# Fitting a helical minibinder to a DUF535 family protein

A site that mixes greasy and charged side chains sets two tasks for a binder: covering the hydrocarbon without crowding it, and leaving the charges either solvated or paired. The target here, a DUF535 family protein from Gammaproteobacteria, offered such a surface, formed mostly by helices. The structures and binding effects described below were all predicted by computation, and none was measured.

Target sequence: MRNFRYRFFLRTLFVYPDATFRYLRALCELENLEQLLEASPVLPAKLHRPYLYRSNTVRQRAQAVLEHYQFVRTQPEPVRRYLQVYRETPLVTTEGRGGEQISVTCTPCGFDREGELMLVLYCDGTPVIRISFSFIRWRGNFTLFIGGLQGPREDGADIIRHATRVCHGLFPRRVLCEAVAALAEVCQLYTITAVSEEQHVLRHDP

Starting minibinder, 79 residues: MSKEEMMKRYYILLYFLKKFMKKNGASKEQIEFVIKLIAKMMLKVSGIDVEEFIKFIRDNYDNDNDDDYKELIKILLKD

Computed backbone of the complex, before any changes:
């Protein structure tokens, strides 16, 4: 099966060669480059499609990717260790209403256009909901920018219903959003930003 | 950053970029063109000679059991 990411990378390289080369050189300055590229092989090819929000430029995409890693590097321990992950890593584990194991993990984001990190809520080992995000400057200040929210694929209604019961009636989305808010607070961020309805509508307008 | 560390990071980037392209169905000719283009530009801007870079890779990353390593070296040796 052909992968459109490679084709779009090639086009971006020829249309925006200077921006692409600067981005690739900047990637080479990141910490733990080998582990990072092994975990996120798409990184060299991230400029070819809109990233985090619609209607951004190649320069804005490059800045958004690089700002995230620069922000994480500046965080003190142990916060930095929780954010510099190269594989899925537990953040917290607790018990649900019936003694079920509930966990939140942090992992390199599995959705290329939605950010660099992803929190995943698990109920007894079953992934229930995922929130993808990055740390970027937004109107001059760093924010936790939520790029996406993903539920279960099939049989999702049953998974969500069970997880809600396990979480004492709280919707899994709300539980994971509270974890995201706690993460932002630990990083001393005053805002959490997400795609607006207007940006969503513009994404569908040609 | 030292020249040696810079060459290490460039090798790592090129190695994984090549693996990504190969995994995603790029042709041999497409891989050769893209990897050579990126390598030449990065080395030129950094003042690193291609032959110096190839020697560095051979001295530090030679692995006869790694097909992606062997393929990358062959690409960089072509004009």
């Amino acid at each position: 099966m052909r992968n459109f990411r490679y084709r779009f990378f090639l086009r971006t390289l020829f249309v925006y060669p200077d921006a692409t080369f600067r981005y690739l050189r900047a990637l080479c300055e990141l910490e733990n480059l080998e582990q990072l590229l092994e975990a996120s092989p798409v990184l060299p090819a991230k400029l070819h499609r809109p990233y985090l929000y619609r209607s951004n430029t190649v320069r804005q995409r490059a800045q958004a990717v690089l700002e995230h890693y620069q922000f994480v590097r500046t965080q003190p321990e142990p916060v930095r260790r929780y954010l510099q992950v190269y594989r899925e890593t537990p953040l917290v584990t607790t018990e649900g209403r019936g003694g079920e194991q509930i966990s939140v993990t942090c992992t390199p984001c599995g959705f290329d256009r939605e950010g660099e990190l992803m929190l995943v809520l698990y109920c007894d080992g079953t992934p229930v909901i995922r929130i993808s995000f990055s740390f970027i400057r937004w109107r001059g200040n760093f924010t936790l920018f939520i790029g996406g929210l993903q539920g279960p694929r099939e049989d999702g209604a049953d998974i969500i219903r069970h997880a809600t019961r396990v979480c004492h009636g709280l919707f899994p989305r709300r539980v994971l959003c509270e974890a995201v808010a706690a993460l932002a607070e630990v990083c001393q961020l005053y805002t959490i930003t997400a795609v607006s309805e207007e940006q969503h509508v513009l994404r569908h307008d040609p | 950053m030292s020249k040696e560390e810079m060459m290490k990071r460039y090798y790592i980037l090129l190695y994984f970029l090549k693996k990504f392209m190969k995994k995603n169905g790029a042709s041999k000719e497409q891989i050769e063109f893209v990897i050579k283009l990126i390598a030449k530009m990065m080395l030129k801007v950094s003042g690193i000679d291609v032959e110096e870079f190839i020697k560095f890779i051979r001295d530090n990353y030679d692995n006869d059991n790694d097909d992606d390593y062997k393929e990358l070296i062959k690409i960089l040796l072509k004009d």

The binder faced the site with its first two helices. Each mutant was made from, and compared with, the best design up to that point, called the parent sequence.

## M42L

Met42, on the binder's second helix, lay against target Arg25. With leucine there, the mutant was expected to be a stronger binder, and it became the parent sequence. Leu42 touched the same arginine, so the contacts did not explain the gain, though a less flexible side chain may cost less to immobilize.

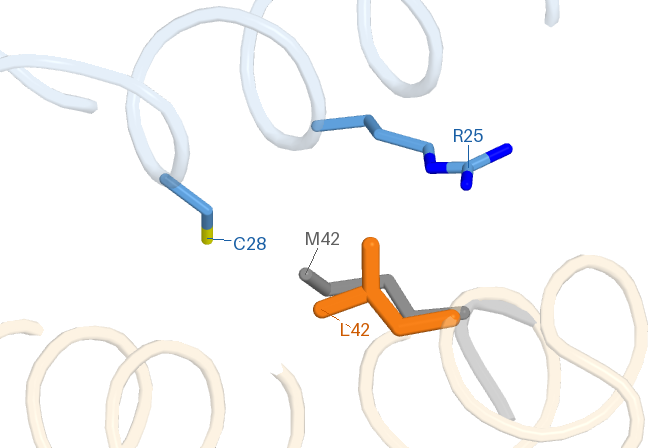
M42L near target Arg25 and Cys28, with the old side chain gray, the new one orange and target residues blue. Each close-up shows one of several predicted models, with close polar atoms joined by dashes; a bond that most other predictions lack is treated as absent in the text.

## K19R

Binder Lys19, on the first helix, had no lasting contact with the target. The replacement was expected to give a stronger binder and was kept. Arg19 also stayed clear of the target, but its neighbor Phe20 gained contact with target Pro41, suggesting an indirect effect.

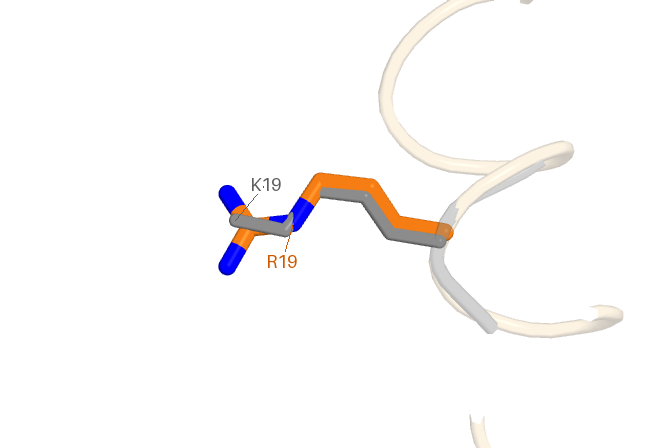
K19R, with no target residue close enough to be drawn.

## F20M

The ring of binder Phe20 rested among target Arg5, Pro41, Val42 and Ala45. A much weaker binder was expected with methionine, and the parent sequence stood. The mutant could not be placed reliably on the target. A thin, flexible chain probably could not stand in for a broad aromatic face.

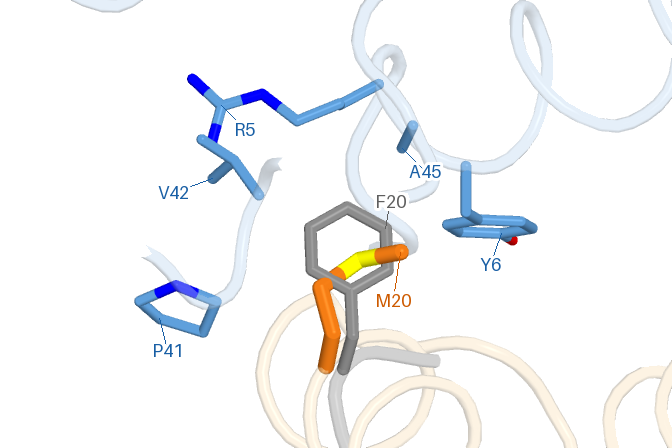
F20M among target Arg5, Tyr6, Pro41, Val42 and Ala45.

## G25R

Gly25, in the loop between the binder's first two helices, only grazed target Asn3 and Tyr6. This mutant was expected to be a far weaker binder and was dropped. No dependable binding arrangement emerged. The turn may have needed backbone angles that suit glycine, or arginine may have crowded the target.

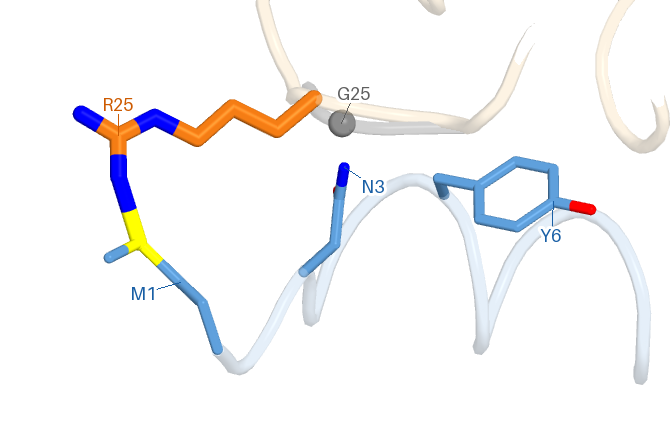
G25R beside target Met1, Asn3 and Tyr6.

## I12V/V45L

Ile12, on the binder's first helix, touched target Leu33 and Glu34, while Val45, on the second, met target Phe21. Together the replacements were expected to make a much weaker binder, and neither was kept. The modelled placement became uncertain. A gap at position 12 or crowding at 45 could each have been responsible.

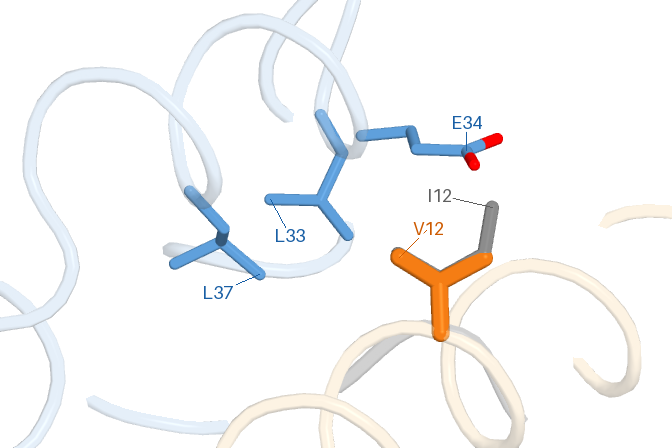
I12V near target Leu33, Glu34 and Leu37.

## F16T

Binder Phe16 stretched across target Glu34, Leu37 and Glu38. Threonine was expected to leave a far weaker binder and was not adopted. Thr16 touched target Leu37 and Pro41 but reached neither glutamate. Binder Ile12 traded target Leu33 for Leu37, and binder Phe20 lost target Pro41. The small polar side chain probably covered too little surface to hold the helix in position.

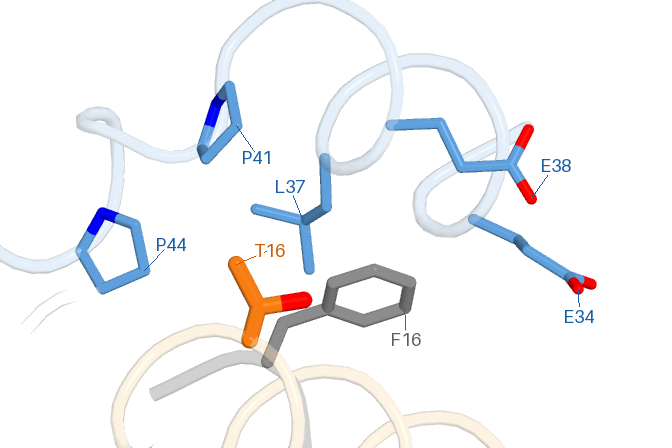
F16T with target Glu34, Leu37, Glu38, Pro41 and Pro44.

## I12R

Here binder Ile12, which leaned on target Leu33 and Glu34, became arginine. The mutant was expected to be a much weaker binder and was discarded. Its position on the target was left in doubt. Despite the glutamates nearby, this spot apparently called for nonpolar packing more than for an opposite charge.

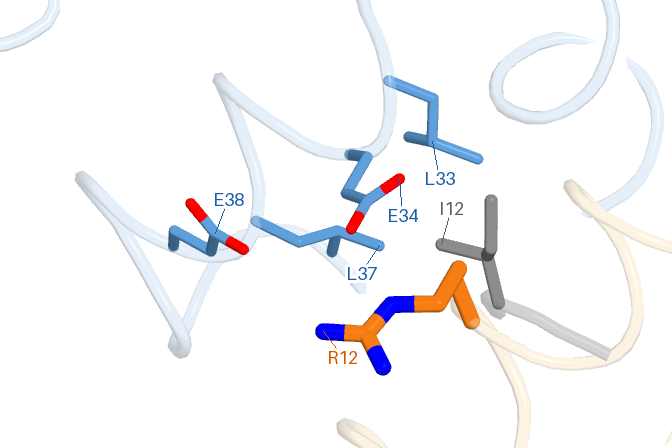
I12R near target Leu33, Glu34, Leu37 and Glu38.

## L37F

Leu37 of the binder's second helix only brushed target Leu13. With phenylalanine, the mutant was expected to be about as strong a binder as the parent sequence, which was retained. The ring settled against target Leu13, while binder Arg9 lost its hydrogen bond to the backbone of target Glu29. These changes may have offset each other.

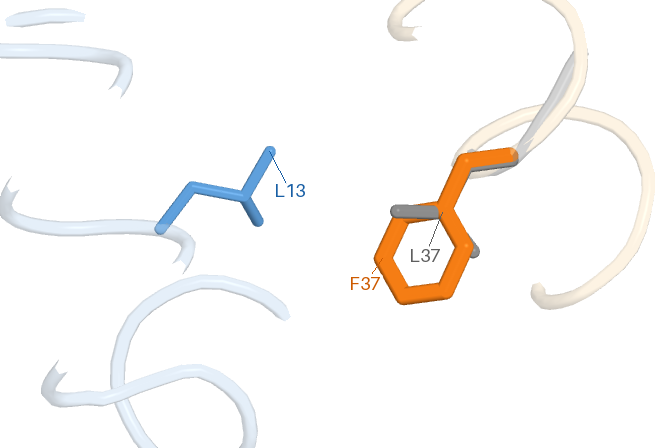
L37F beside target Leu13.

## R9K/A26P

Binder Arg9 hydrogen-bonded to the backbone of target Cys28, Glu29 and Leu30, and lay against Cys28 and Leu33. Ala26, in the binder's loop, touched target Tyr6. A weaker binder was expected, and the pair was set aside.

The binder docked differently, with Lys9 forming a salt bridge and a backbone hydrogen bond to target Glu185, and Pro26 making no persistent contact. Lysine lacks arginine's wide array of hydrogen-bond donors, which may have loosened the original anchor, but proline could also have distorted the loop.

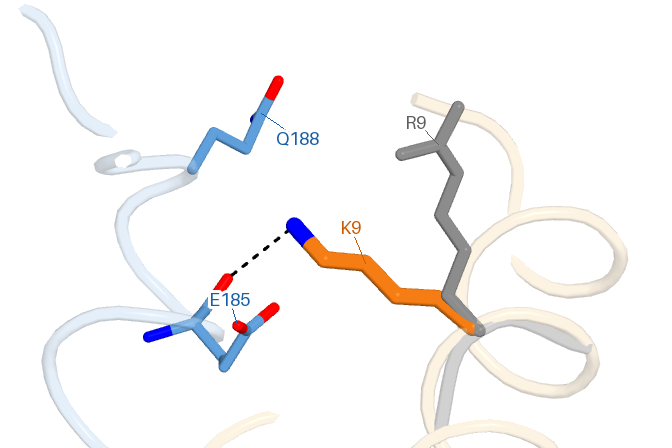
R9K near target Glu185 and Gln188, with the old binder laid onto the new pose.

## F20W/N24E

Binder Phe20 contacted target Arg5, Pro41, Val42 and Ala45, and binder Asn24, a helical turn later, touched target Tyr6. The mutant was expected to be a far stronger binder and became the parent sequence.

Trp20 kept the old partners and also reached target Tyr6 and Phe9. Glu24 stayed against target Tyr6 and formed a salt bridge with target Arg5. Wider aromatic coverage and charge pairing were both plausible contributors, but neither was tested alone.

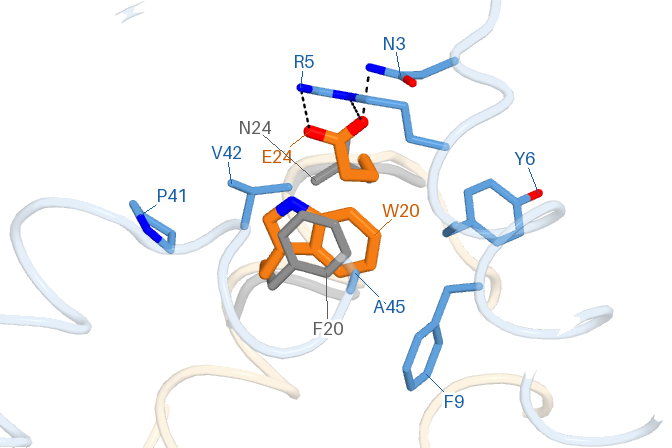
F20W/N24E with target Asn3, Arg5, Tyr6, Phe9, Pro41, Val42 and Ala45.

## M1L/A26I

The binder's Met1 rested on target Glu29, and its Ala26 on target Tyr6. These replacements were expected to yield a much weaker binder and were not kept. Leu1 scarcely reached the glutamate. Ile26 still touched the tyrosine, but binder Glu24 no longer did. A branched side chain might have strained the loop, although these modest contact changes did not account for so large a drop.

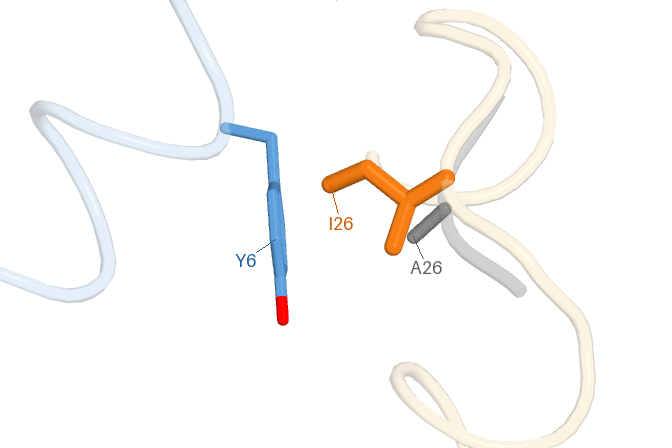
A26I beside target Tyr6.

## L13I/A26Y

Leu13 of the binder's first helix sat among target Leu24, Cys28 and Pro44, and binder Ala26 touched target Tyr6. The mutant was expected to be a weaker binder, so the parent sequence remained.

Ile13 held on to Pro44 alone. Tyr26 met target Tyr6 and Phe9, while binder Trp20 lost both, along with target Arg5. New contacts from binder Leu17, Met21 and Phe33 evidently did not compensate. Isoleucine's branching may have fitted poorly, or tyrosine may have displaced the tryptophan.

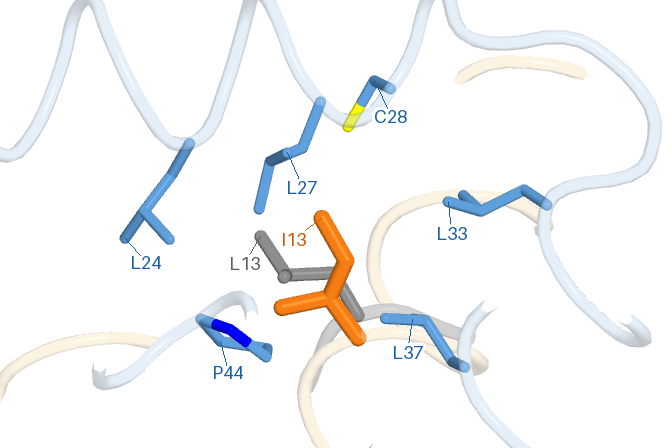
L13I among target Leu24, Leu27, Cys28, Leu33, Leu37 and Pro44.

## F16L/L37F

Binder Phe16 covered target Glu34, Leu37 and Glu38, and binder Leu37 now lay against target Leu13. The pair was expected to produce a weaker binder and was dropped. Leu16 no longer reached Glu34, whereas Phe37 kept the contact with Leu13. Since L37F alone had been neutral in an earlier parent sequence, losing the ring at position 16 was the likelier cause.

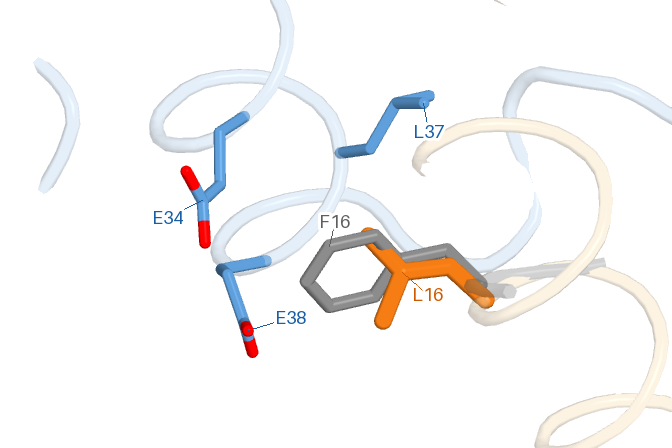
F16L near target Glu34, Leu37 and Glu38.

## Q30G/M41N

On the binder's second helix, Gln30 skimmed target Tyr6 and Leu10, and Met41 lay on target Phe21. A stronger binder was expected, and both replacements entered the parent sequence.

Asn41 preserved the Phe21 contact and added a hydrogen bond to target Arg25. Gly30 only grazed target Tyr6, which gained contact with binder Met21 and lost it with Glu24. An amide suited to the arginine was a reasonable explanation, though removing the glutamine side chain may also have helped.

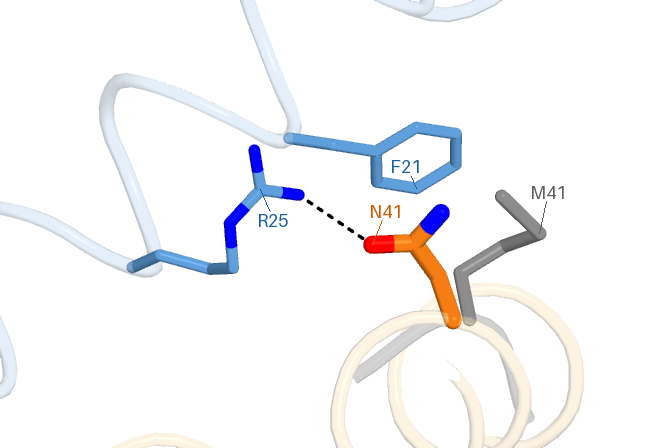
M41N beside target Phe21 and Arg25.

## M21L/L37P

Binder Met21 touched target Tyr6, and binder Leu37 met target Leu13 and Phe21. The mutant was expected to be neither a stronger nor a weaker binder and was not carried forward. Leu21 kept the tyrosine contact, but Pro37 only brushed Phe21. Binder Phe33 moved from target Phe14 to Leu10, while binder Val34 and Ile38 picked up target Phe9 and Phe21, respectively. This repacking may have absorbed the proline, which usually disrupts helices.

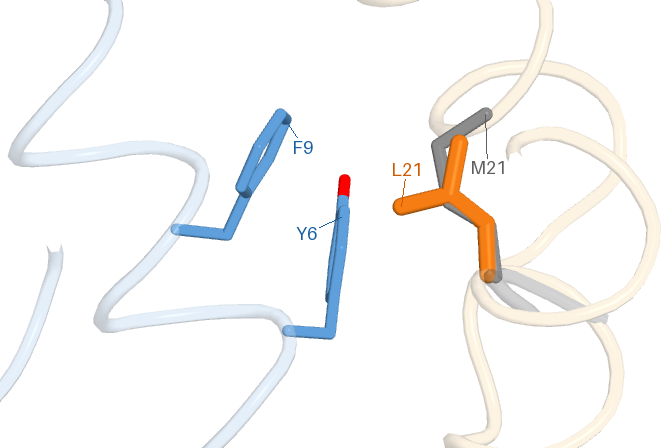
M21L near target Tyr6 and Phe9.

## Y10I/W20Y

Binder Tyr10 lay on target Cys28, and binder Trp20 spanned target Arg5, Tyr6, Phe9, Pro41, Val42 and Ala45. The result was expected to be a binder of similar strength, leaving the parent sequence unchanged.

Ile10 hardly reached Cys28, Tyr20 retained only Pro41, Val42 and Ala45, and binder Ile12 lost target Leu33. In return, binder Met6 and Ser46 engaged target Arg25, the serine by a hydrogen bond, and binder Leu42 met target Leu24. Either these gains compensated, or tryptophan's extra reach was dispensable.

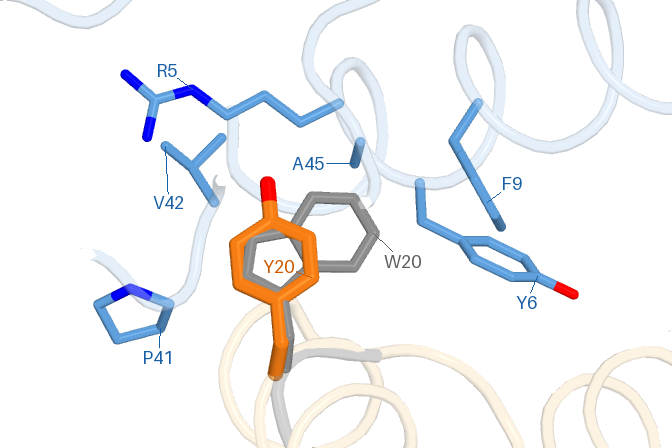
W20Y with target Arg5, Tyr6, Phe9, Pro41, Val42 and Ala45.

## The resulting design

The best design carried K19R/F20W/N24E/Q30G/M41N/M42L. Its interface was modelled with confidence, and it was expected to be a far stronger binder than the starting design.

Its sequence: MSKEEMMKRYYILLYFLKRWMKKEGASKEGIEFVIKLIAKNLLKVSGIDVEEFIKFIRDNYDNDNDDDYKELIKILLKD

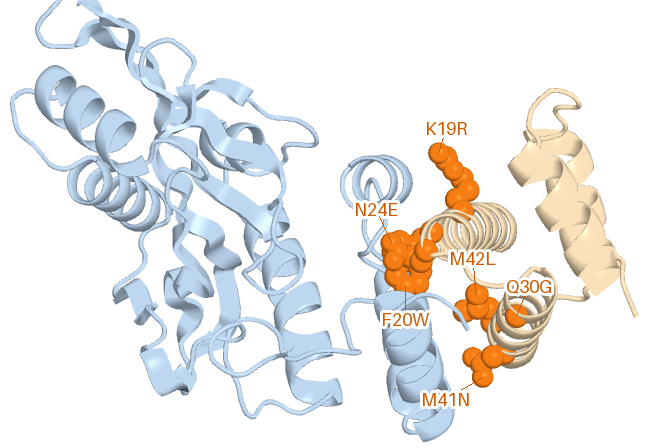
The whole complex, with the target pale blue, the binder pale orange and side chains that differ from the start as orange spheres.

## What this target asked of a binder

The predictions favored a largely nonpolar face on the binder's first helix. They preferred an aromatic ring at position 20, against target Pro41, Val42 and Ala45, phenylalanine at 16, over target Leu37, and isoleucine at 12, by target Leu33. Leucine at 13 and arginine at 9, bonded to the target backbone from Cys28 to Leu30, also appeared worth keeping, though each was changed only within a pair.

Around this face, the favored design paired the target's arginines with binder Glu24 at Arg5 and binder Asn41 at Arg25, each introduced alongside another replacement. Leucine at binder position 42 and arginine at 19 helped individually, while position 37 seemed tolerant.

The predictions argued against removing the binder's rings at 16 or 20, putting arginine at 12, or exchanging Gly25 for arginine. Every mutant that replaced binder Ala26 also fared worse, always with a second change, so small loop residues remained the cautious choice.